# Fitting a nanobody to a HEPN domain-containing protein

The starting design was a 119-residue nanobody that could not be placed with confidence anywhere on its target, a HEPN domain-containing protein from Eubacteriales. All structures and binding effects here were computed, not measured, and may be mistaken.

The target, possibly one domain of the full protein: MNFDQIYYASGQHKEHFLALVNTKKSNESGYYSAYYILTSSKEIWSLAKKHTQLEEIDFDKILGHGLVSSYKSLVLLAQHLFMASDCFDLDRALESWDQPSYSVALQAIKLRWSLSRDSSEDF

The starting nanobody: QVKLQESGGGLVQPGESLTLSCAVSVRVSSIKVLGWYRQAPGKQREMVASIRRGGSTDYLDSVKGRFTVSRDNTKNTVKLQMNSLKPEDTAIYYCNAIRVLGGEESEYWGQGTQVTVSS

In silico complex, binder last:
Amino acid sequence: MNFDQIYYASGQHKEHFLALVNTKKSNESGYYSAYYILTSSKEIWSLAKKHTQLEEIDFDKILGHGLVSSYKSLVLLAQHLFMASDCFDLDRALESWDQPSYSVALQAIKLRWSLSRDSSEDF
Amino acid sequence: QVKLQESGGGLVQPGESLTLSCAVSVRVSSIKVLGWYRQAPGKQREMVASIRRGGSTDYLDSVKGRFTVSRDNTKNTVKLQMNSLKPEDTAIYYCNAIRVLGGEESEYWGQGTQVTVSS
Repeated sequence: MNFDQIYYASGQHKEHFLALVNTKKSNESGYYSAYYILTSSKEIWSLAKKHTQLEEIDFDKILGHGLVSSYKSLVLLAQHLFMASDCFDLDRALESWDQPSYSVALQAIKLRWSLSRDSSEDF
Repeated sequence: QVKLQESGGGLVQPGESLTLSCAVSVRVSSIKVLGWYRQAPGKQREMVASIRRGGSTDYLDSVKGRFTVSRDNTKNTVKLQMNSLKPEDTAIYYCNAIRVLGGEESEYWGQGTQVTVSS
């Protein structure tokens, strides 16, 4: 997977995501999709940063902050991809996402799928 | 690592009831599927009942209407209520959990508890 050639919502998105990826010791694809979504906007990352330390992600604490519906749906997608949670609702998410958020969601799903197949040339 | 500990097995007469309980070392809300399997002597282990995180359940046909699987998020347990027990229900009953973490699926088993229905 070439992390320089995937979609990013901003330069800060790329910077924060790569910082997490470069310190990660595990190759589990659910971490990459979660990190990608959680760093995708300043609004999400400012709430999520203190709950994603030491390769631990506390989705309950992140979701306990009053996120607007589009960002909440992104975080719920991250939780679903990470731990198969039942809280993500695709219809509600599609109603709330603008184009950048939709693009983030699609790229996260691609990361989750591509990396789980144990392929180094998957892009 | 998920640890599972069964309790509630024993010897009963036909038509009586038992409740099996399984203590789970992590929050049951973090487990994708919780379930009960059983294995009688000389037979293959078979799924008896399961409950998914969202609450949907599935049952072996021969126990439908007699057995009920449930979970208690407060006590961090999964239970199997077994009513109208029959000699053919005699088996070792195992608690089972399927957990997804970081996108990786792992399966865990308890040590088993004996249920004996005498004739």

Residues are numbered sequentially along each chain, not by an antibody scheme, and CDR1 to CDR3 are the nanobody's binding loops. Each trial made one or two replacements in the baseline, the best design up to that point.

## Trial 1: R53Y

R53Y, in CDR2, was a probable large improvement and became the baseline. The nanobody now had a defined pose, with Tyr53 hydrogen bonding to the target's Asp60 and Gln79 and lying against Gln79, Met83, Ser85 and Cys87. A flat ring with a polar tip likely suited this mixed surface better than a flexible, charged arginine.

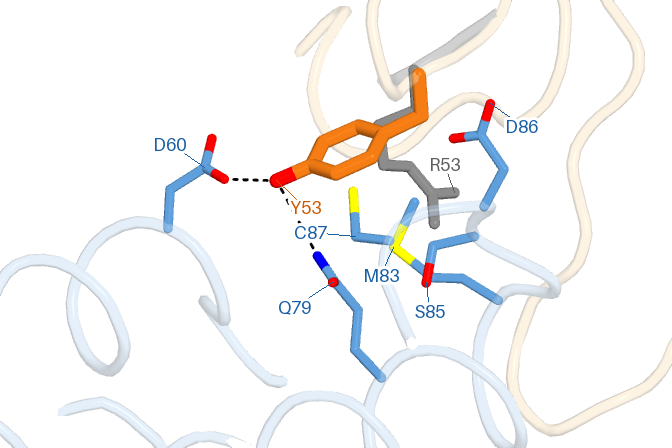
R53Y with the old binder laid onto the new pose, showing the old side chain in gray, the new in orange, and target residues including Asp60, Gln79 and Met83 in blue. In every panel, a dashed line is a polar contact in that particular model; the description keeps to bonds found in a majority of the models.

## Trial 2: Y53K+E104G

The predicted effect of Y53K+E104G was much weaker binding. The pair removed the Tyr53 ring and the CDR3 glutamate that rested against the target's Glu28, and no reliable pose remained. Losing the ring was a plausible cause, but this trial could not separate the two replacements.

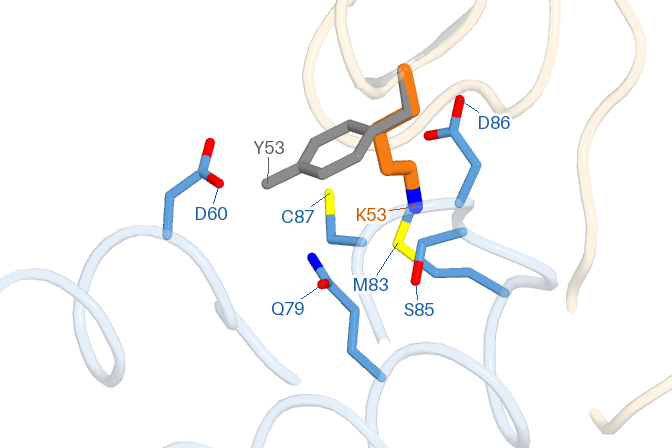
Y53K laid onto the earlier pose, near the target's Asp60, Gln79 and Met83.

## Trial 3: E104K

When E104K was introduced into the baseline, predicted binding improved, and the replacement was kept. Lys104 lay against the target's Glu28 just as the glutamate had. No salt bridge appeared, so the gain may have come from relieving repulsion between two negative charges.

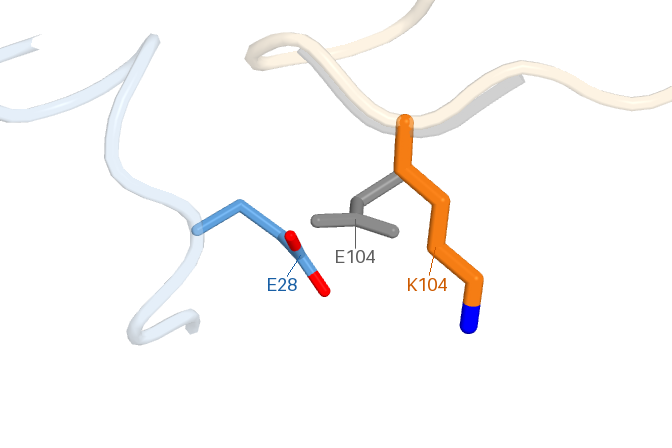
E104K beside the target's Glu28.

## Trial 4: R27L

For modelled binding, R27L in CDR1 was harmful. Arg27 had formed salt bridges with the target's Glu56 and Asp58 and a hydrogen bond to the backbone of Ile57. Leucine only grazed Asp58, and presumably offered little to this acidic patch.

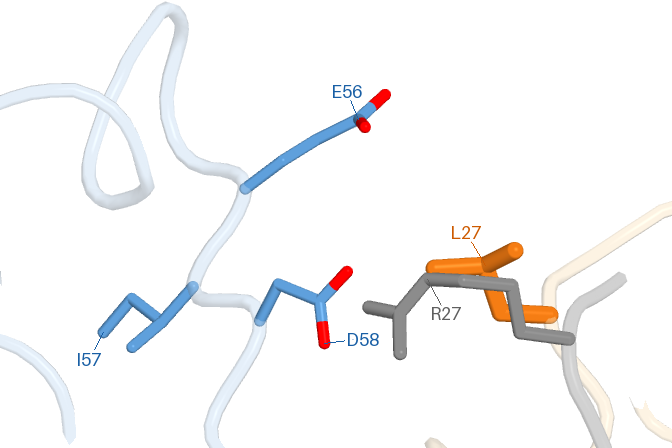
R27L with the target's Glu56, Ile57 and Asp58.

## Trial 5: G102R

G102R, in CDR3, was a probable severe impairment. Gly102 had made backbone-to-backbone hydrogen bonds with the target's Gly30 and Phe82, whereas the arginine variant could not be reliably placed. Backbones that approach so closely may leave no room for a side chain.

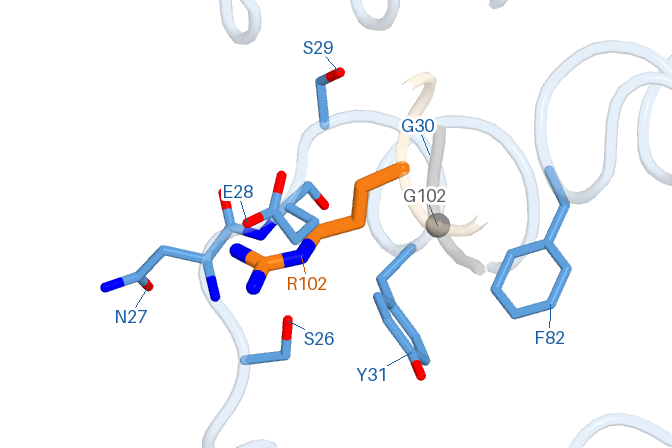
G102R laid onto the earlier pose, near the target's Gly30, Tyr31 and Phe82.

## Trial 6: S30N

S30N, in CDR1, was expected to make binding much weaker. Serine and asparagine both merely brushed the target's Met83, although the binder's Arg27 stopped packing against the target's Asp58. The loop may have shifted, but the contacts did not explain so large a drop.

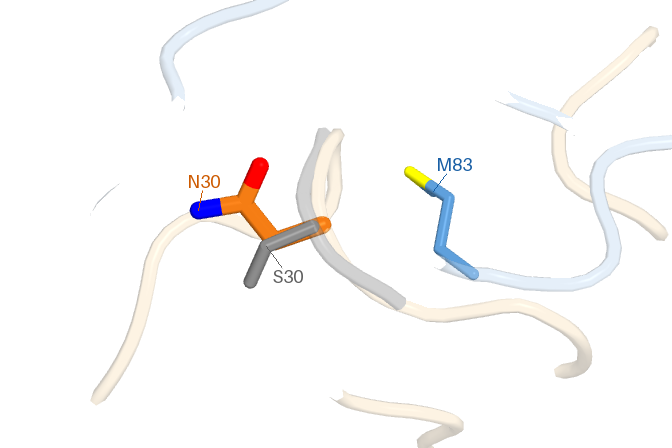
S30N beside the target's Met83.

## Trial 7: L101E

With L101E in CDR3, predicted binding held about steady, and the baseline kept its leucine. Leu101 had rested on the target's Phe82. Glutamate preserved that contact and added packing and a hydrogen bond with the target's Tyr31, gains perhaps offset by the cost of drawing a charge out of water.

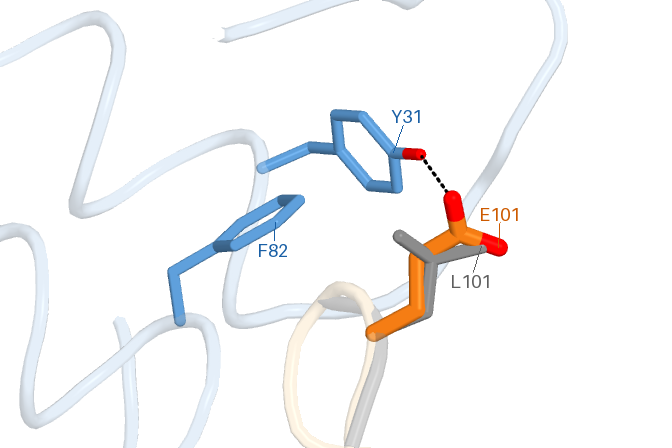
L101E with the target's Tyr31 and Phe82.

## Trial 8: S29A+V33S

For computed binding, S29A+V33S in CDR1 was beneficial, and both replacements joined the baseline. Ser29 had hydrogen bonded to the target's Asp60, and Ala29 leaned on it instead. Position 33 had no consistent target contact before or after.

The binder's Tyr53 also lost its bond to Asp60, while Arg27 traded its salt bridge with the target's Glu56 for one with Asp60, coming near the like-charged Lys61. That rearrangement may have helped, but neither replacement was tested alone.

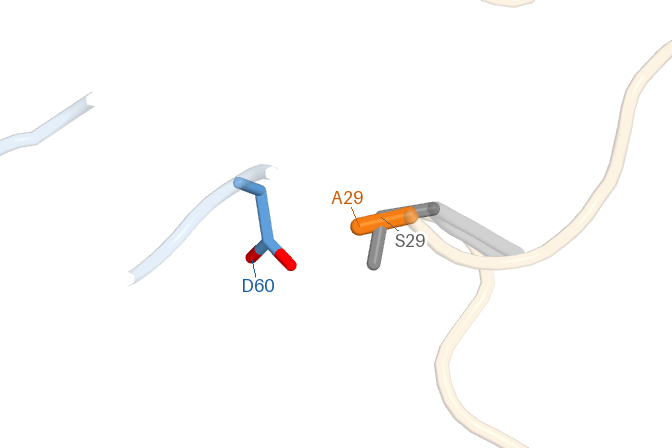
S29A beside the target's Asp60.

## Trial 9: G102N

G102N was a probable major setback. The pose became uncertain, and with it the backbone bonds to the target's Gly30 and Phe82. Asparagine can adopt some of glycine's unusual backbone shapes, so the result hinted at a lack of space.

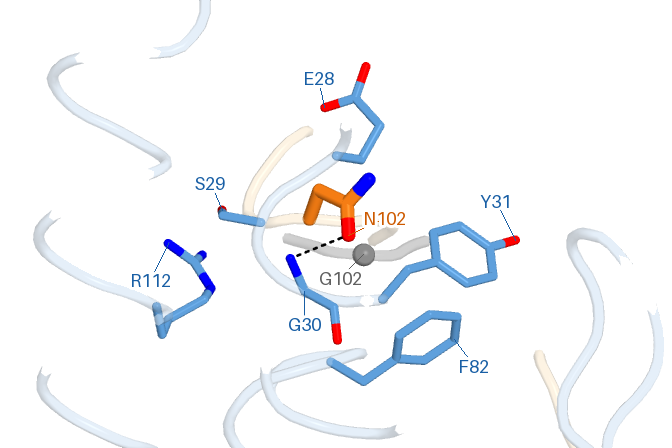
G102N among the target's Gly30, Tyr31, Phe82 and Arg112.

## Trial 10: S30R

The expected result of S30R was far weaker binding. Where serine had hardly reached the target's Met83, arginine packed against it and formed a salt bridge with Asp58. The binder's Gly103 also gained a backbone hydrogen bond to the target's Arg112.

However, the binder's Arg27 and Ala29 both lost their contacts with the target's Asp60. As with S30N, a larger residue here seemed to disturb Arg27, and the new contacts apparently did not compensate.

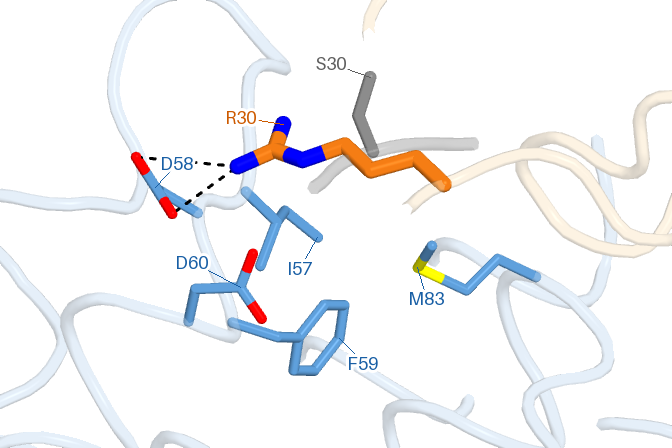
S30R with the target's Asp58, Asp60 and Met83.

## Trial 11: G102E

When G102E was introduced, predicted binding declined sharply. Glycine's backbone pairing with the target's Gly30 and Phe82 gave way to an unresolved pose. Since positive, neutral and negative side chains had all fared badly, charge was unlikely to be the main problem.

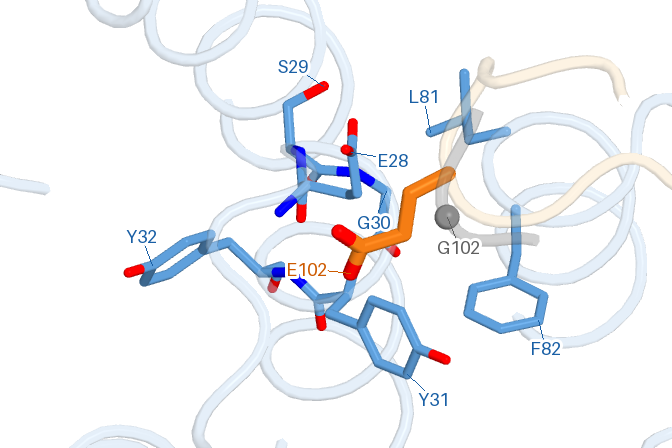
G102E laid onto the earlier pose, near the target's Gly30, Tyr31 and Phe82.

## Trial 12: V100Y

For modelled binding, V100Y in CDR3 was very harmful. Val100 had sat against the target's Met83 and Ala84, and with tyrosine there was no dependable placement. The ring was probably too large for a spot that suited compact valine.

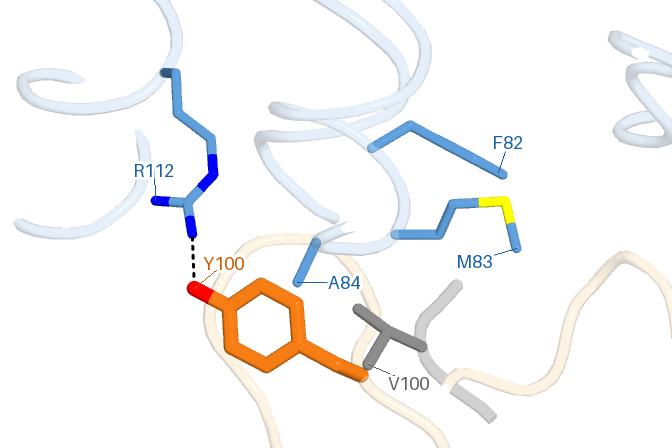
V100Y with the target's Phe82, Met83, Ala84 and Arg112.

## Trial 13: Y53K

Y53K on its own was a probable large impairment. Lysine hydrogen bonded to the backbone of the target's Met83 and Ala84 and touched Ser85 and Asp86, but gave up tyrosine's bond to Gln79 and its packing with Gln79, Met83 and Cys87. The binder's Ala29 also came away from the target's Asp60. Like the original arginine, lysine seemed a poor substitute for a broad ring.

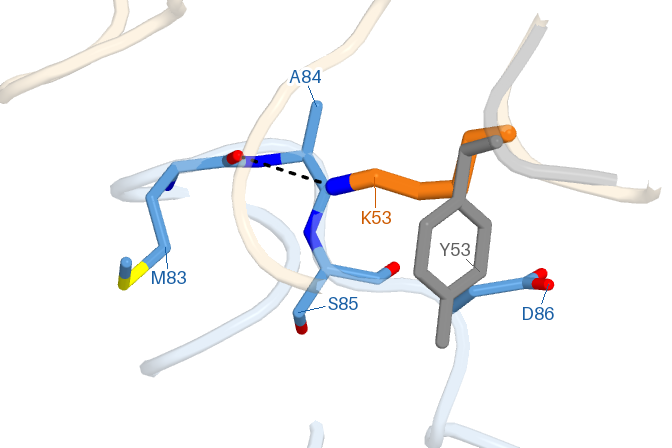
Y53K with the old binder laid onto the new pose, beside the target's Met83 to Asp86.

## Trial 14: G103F

G103F, in CDR3, was expected to weaken binding greatly. Gly103 had shared a backbone hydrogen bond with the target's Phe82, and the variant had no trustworthy pose. Phenylalanine may have crowded the target or restricted the bend that let the two backbones meet.

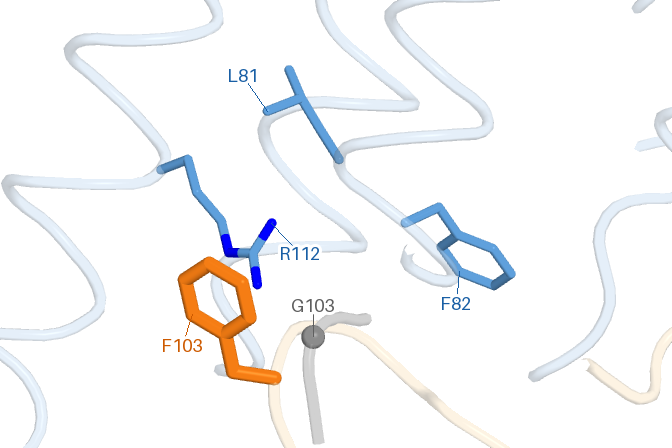
G103F with the target's Leu81, Phe82 and Arg112.

## Trial 15: G102M

With G102M, computed binding fell steeply. The pose that had bonded Gly102 to the target's Gly30 and Phe82 was no longer supported. Even a flexible, hydrophobic side chain appeared not to fit.

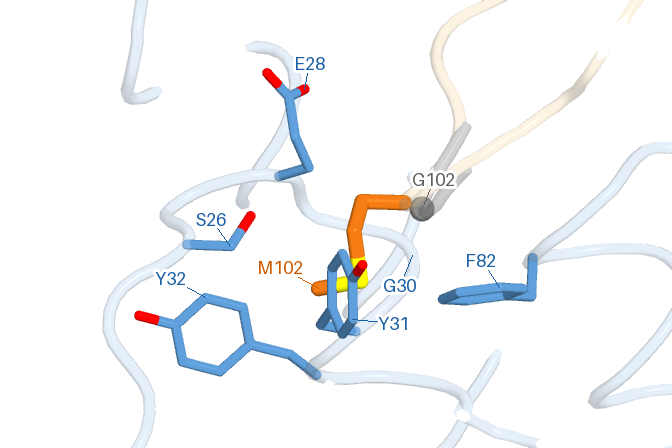
G102M laid onto the earlier pose, near the target's Gly30, Tyr31 and Phe82.

## Trial 16: V100K+G102N

For predicted binding, V100K+G102N was very damaging. It replaced both the valine against the target's Met83 and Ala84 and the glycine bonded to Gly30 and Phe82, leaving no clear pose. G102N had done that alone, so the lysine's effect remained unknown.

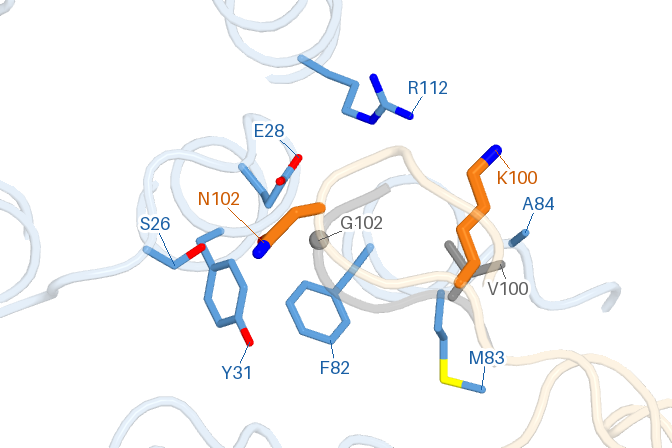
V100K+G102N laid onto the earlier pose, near the target's Tyr31, Phe82, Met83 and Ala84.

## Trial 17: K32Y+G54D

K32Y+G54D was a probable heavy loss. Lys32 in CDR1 had lain against the target's Ala84, and the backbone of Gly54 in CDR2 had hydrogen bonded to the target's Asp86. The variant could not be firmly positioned. Aspartate may have repelled Asp86, or tyrosine may have crowded Ala84, but neither was tested separately.

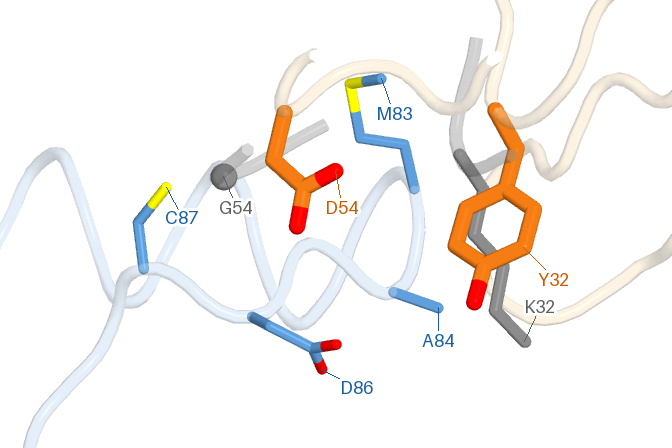
K32Y+G54D with the target's Met83, Ala84, Asp86 and Cys87.

## Trial 18: R27K

The predicted effect of R27K was weaker binding. Arginine had bridged the target's Asp58 and Asp60, while lysine reached only Asp58. The binder's Tyr53 regained its bond to Asp60, but Ala29 lost its contact there. Positive charge alone seemed insufficient, perhaps because arginine's broad tip more readily spans neighboring acids.

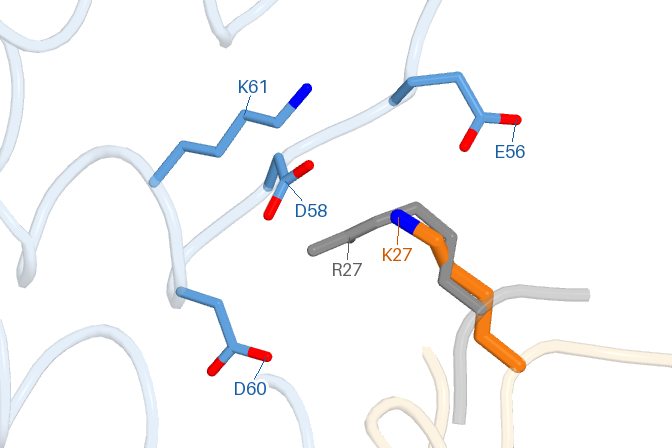
R27K with the target's Glu56, Asp58, Asp60 and Lys61.

## The resulting design

The best design was the baseline set in trial 8, carrying S29A+V33S+R53Y+E104K. It had a confidently modelled interface and was predicted to bind far better than the start.

Its sequence: QVKLQESGGGLVQPGESLTLSCAVSVRVASIKSLGWYRQAPGKQREMVASIRYGGSTDYLDSVKGRFTVSRDNTKNTVKLQMNSLKPEDTAIYYCNAIRVLGGKESEYWGQGTQVTVSS

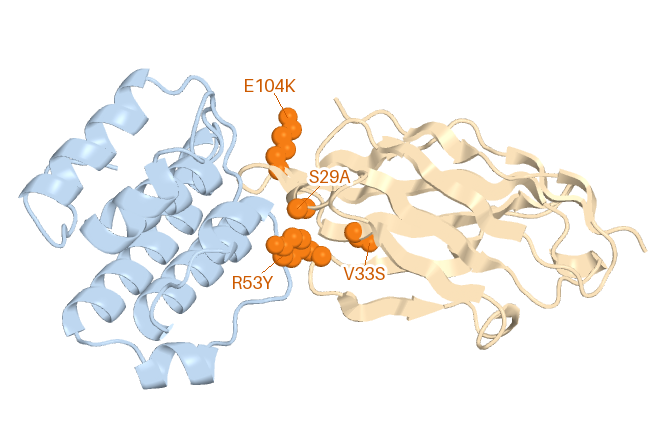
The whole final complex, with the target in pale blue, the binder in pale orange and the side chains that differ from the start as orange spheres.

## What this target wants from a binder

The predictions favored tyrosine at binder position 53, against the target's Gln79, Met83, Ser85 and Cys87, and arginine at 27, facing Asp58 and Asp60. In CDR3 they favored glycines at 102 and 103 for backbone pairing around the target's Phe82, compact valine at 100, and lysine over glutamate at 104, beside the target's Glu28. Position 101 accepted leucine or glutamate, while Ala29 and Ser33 were supported only as a pair.

They argued against any side chain at 102, added bulk at 30, 100 or 103, a long positive residue at 53, and leucine or lysine at 27. They also favored keeping Lys32 and Gly54 over the tyrosine and aspartate tried together in their place.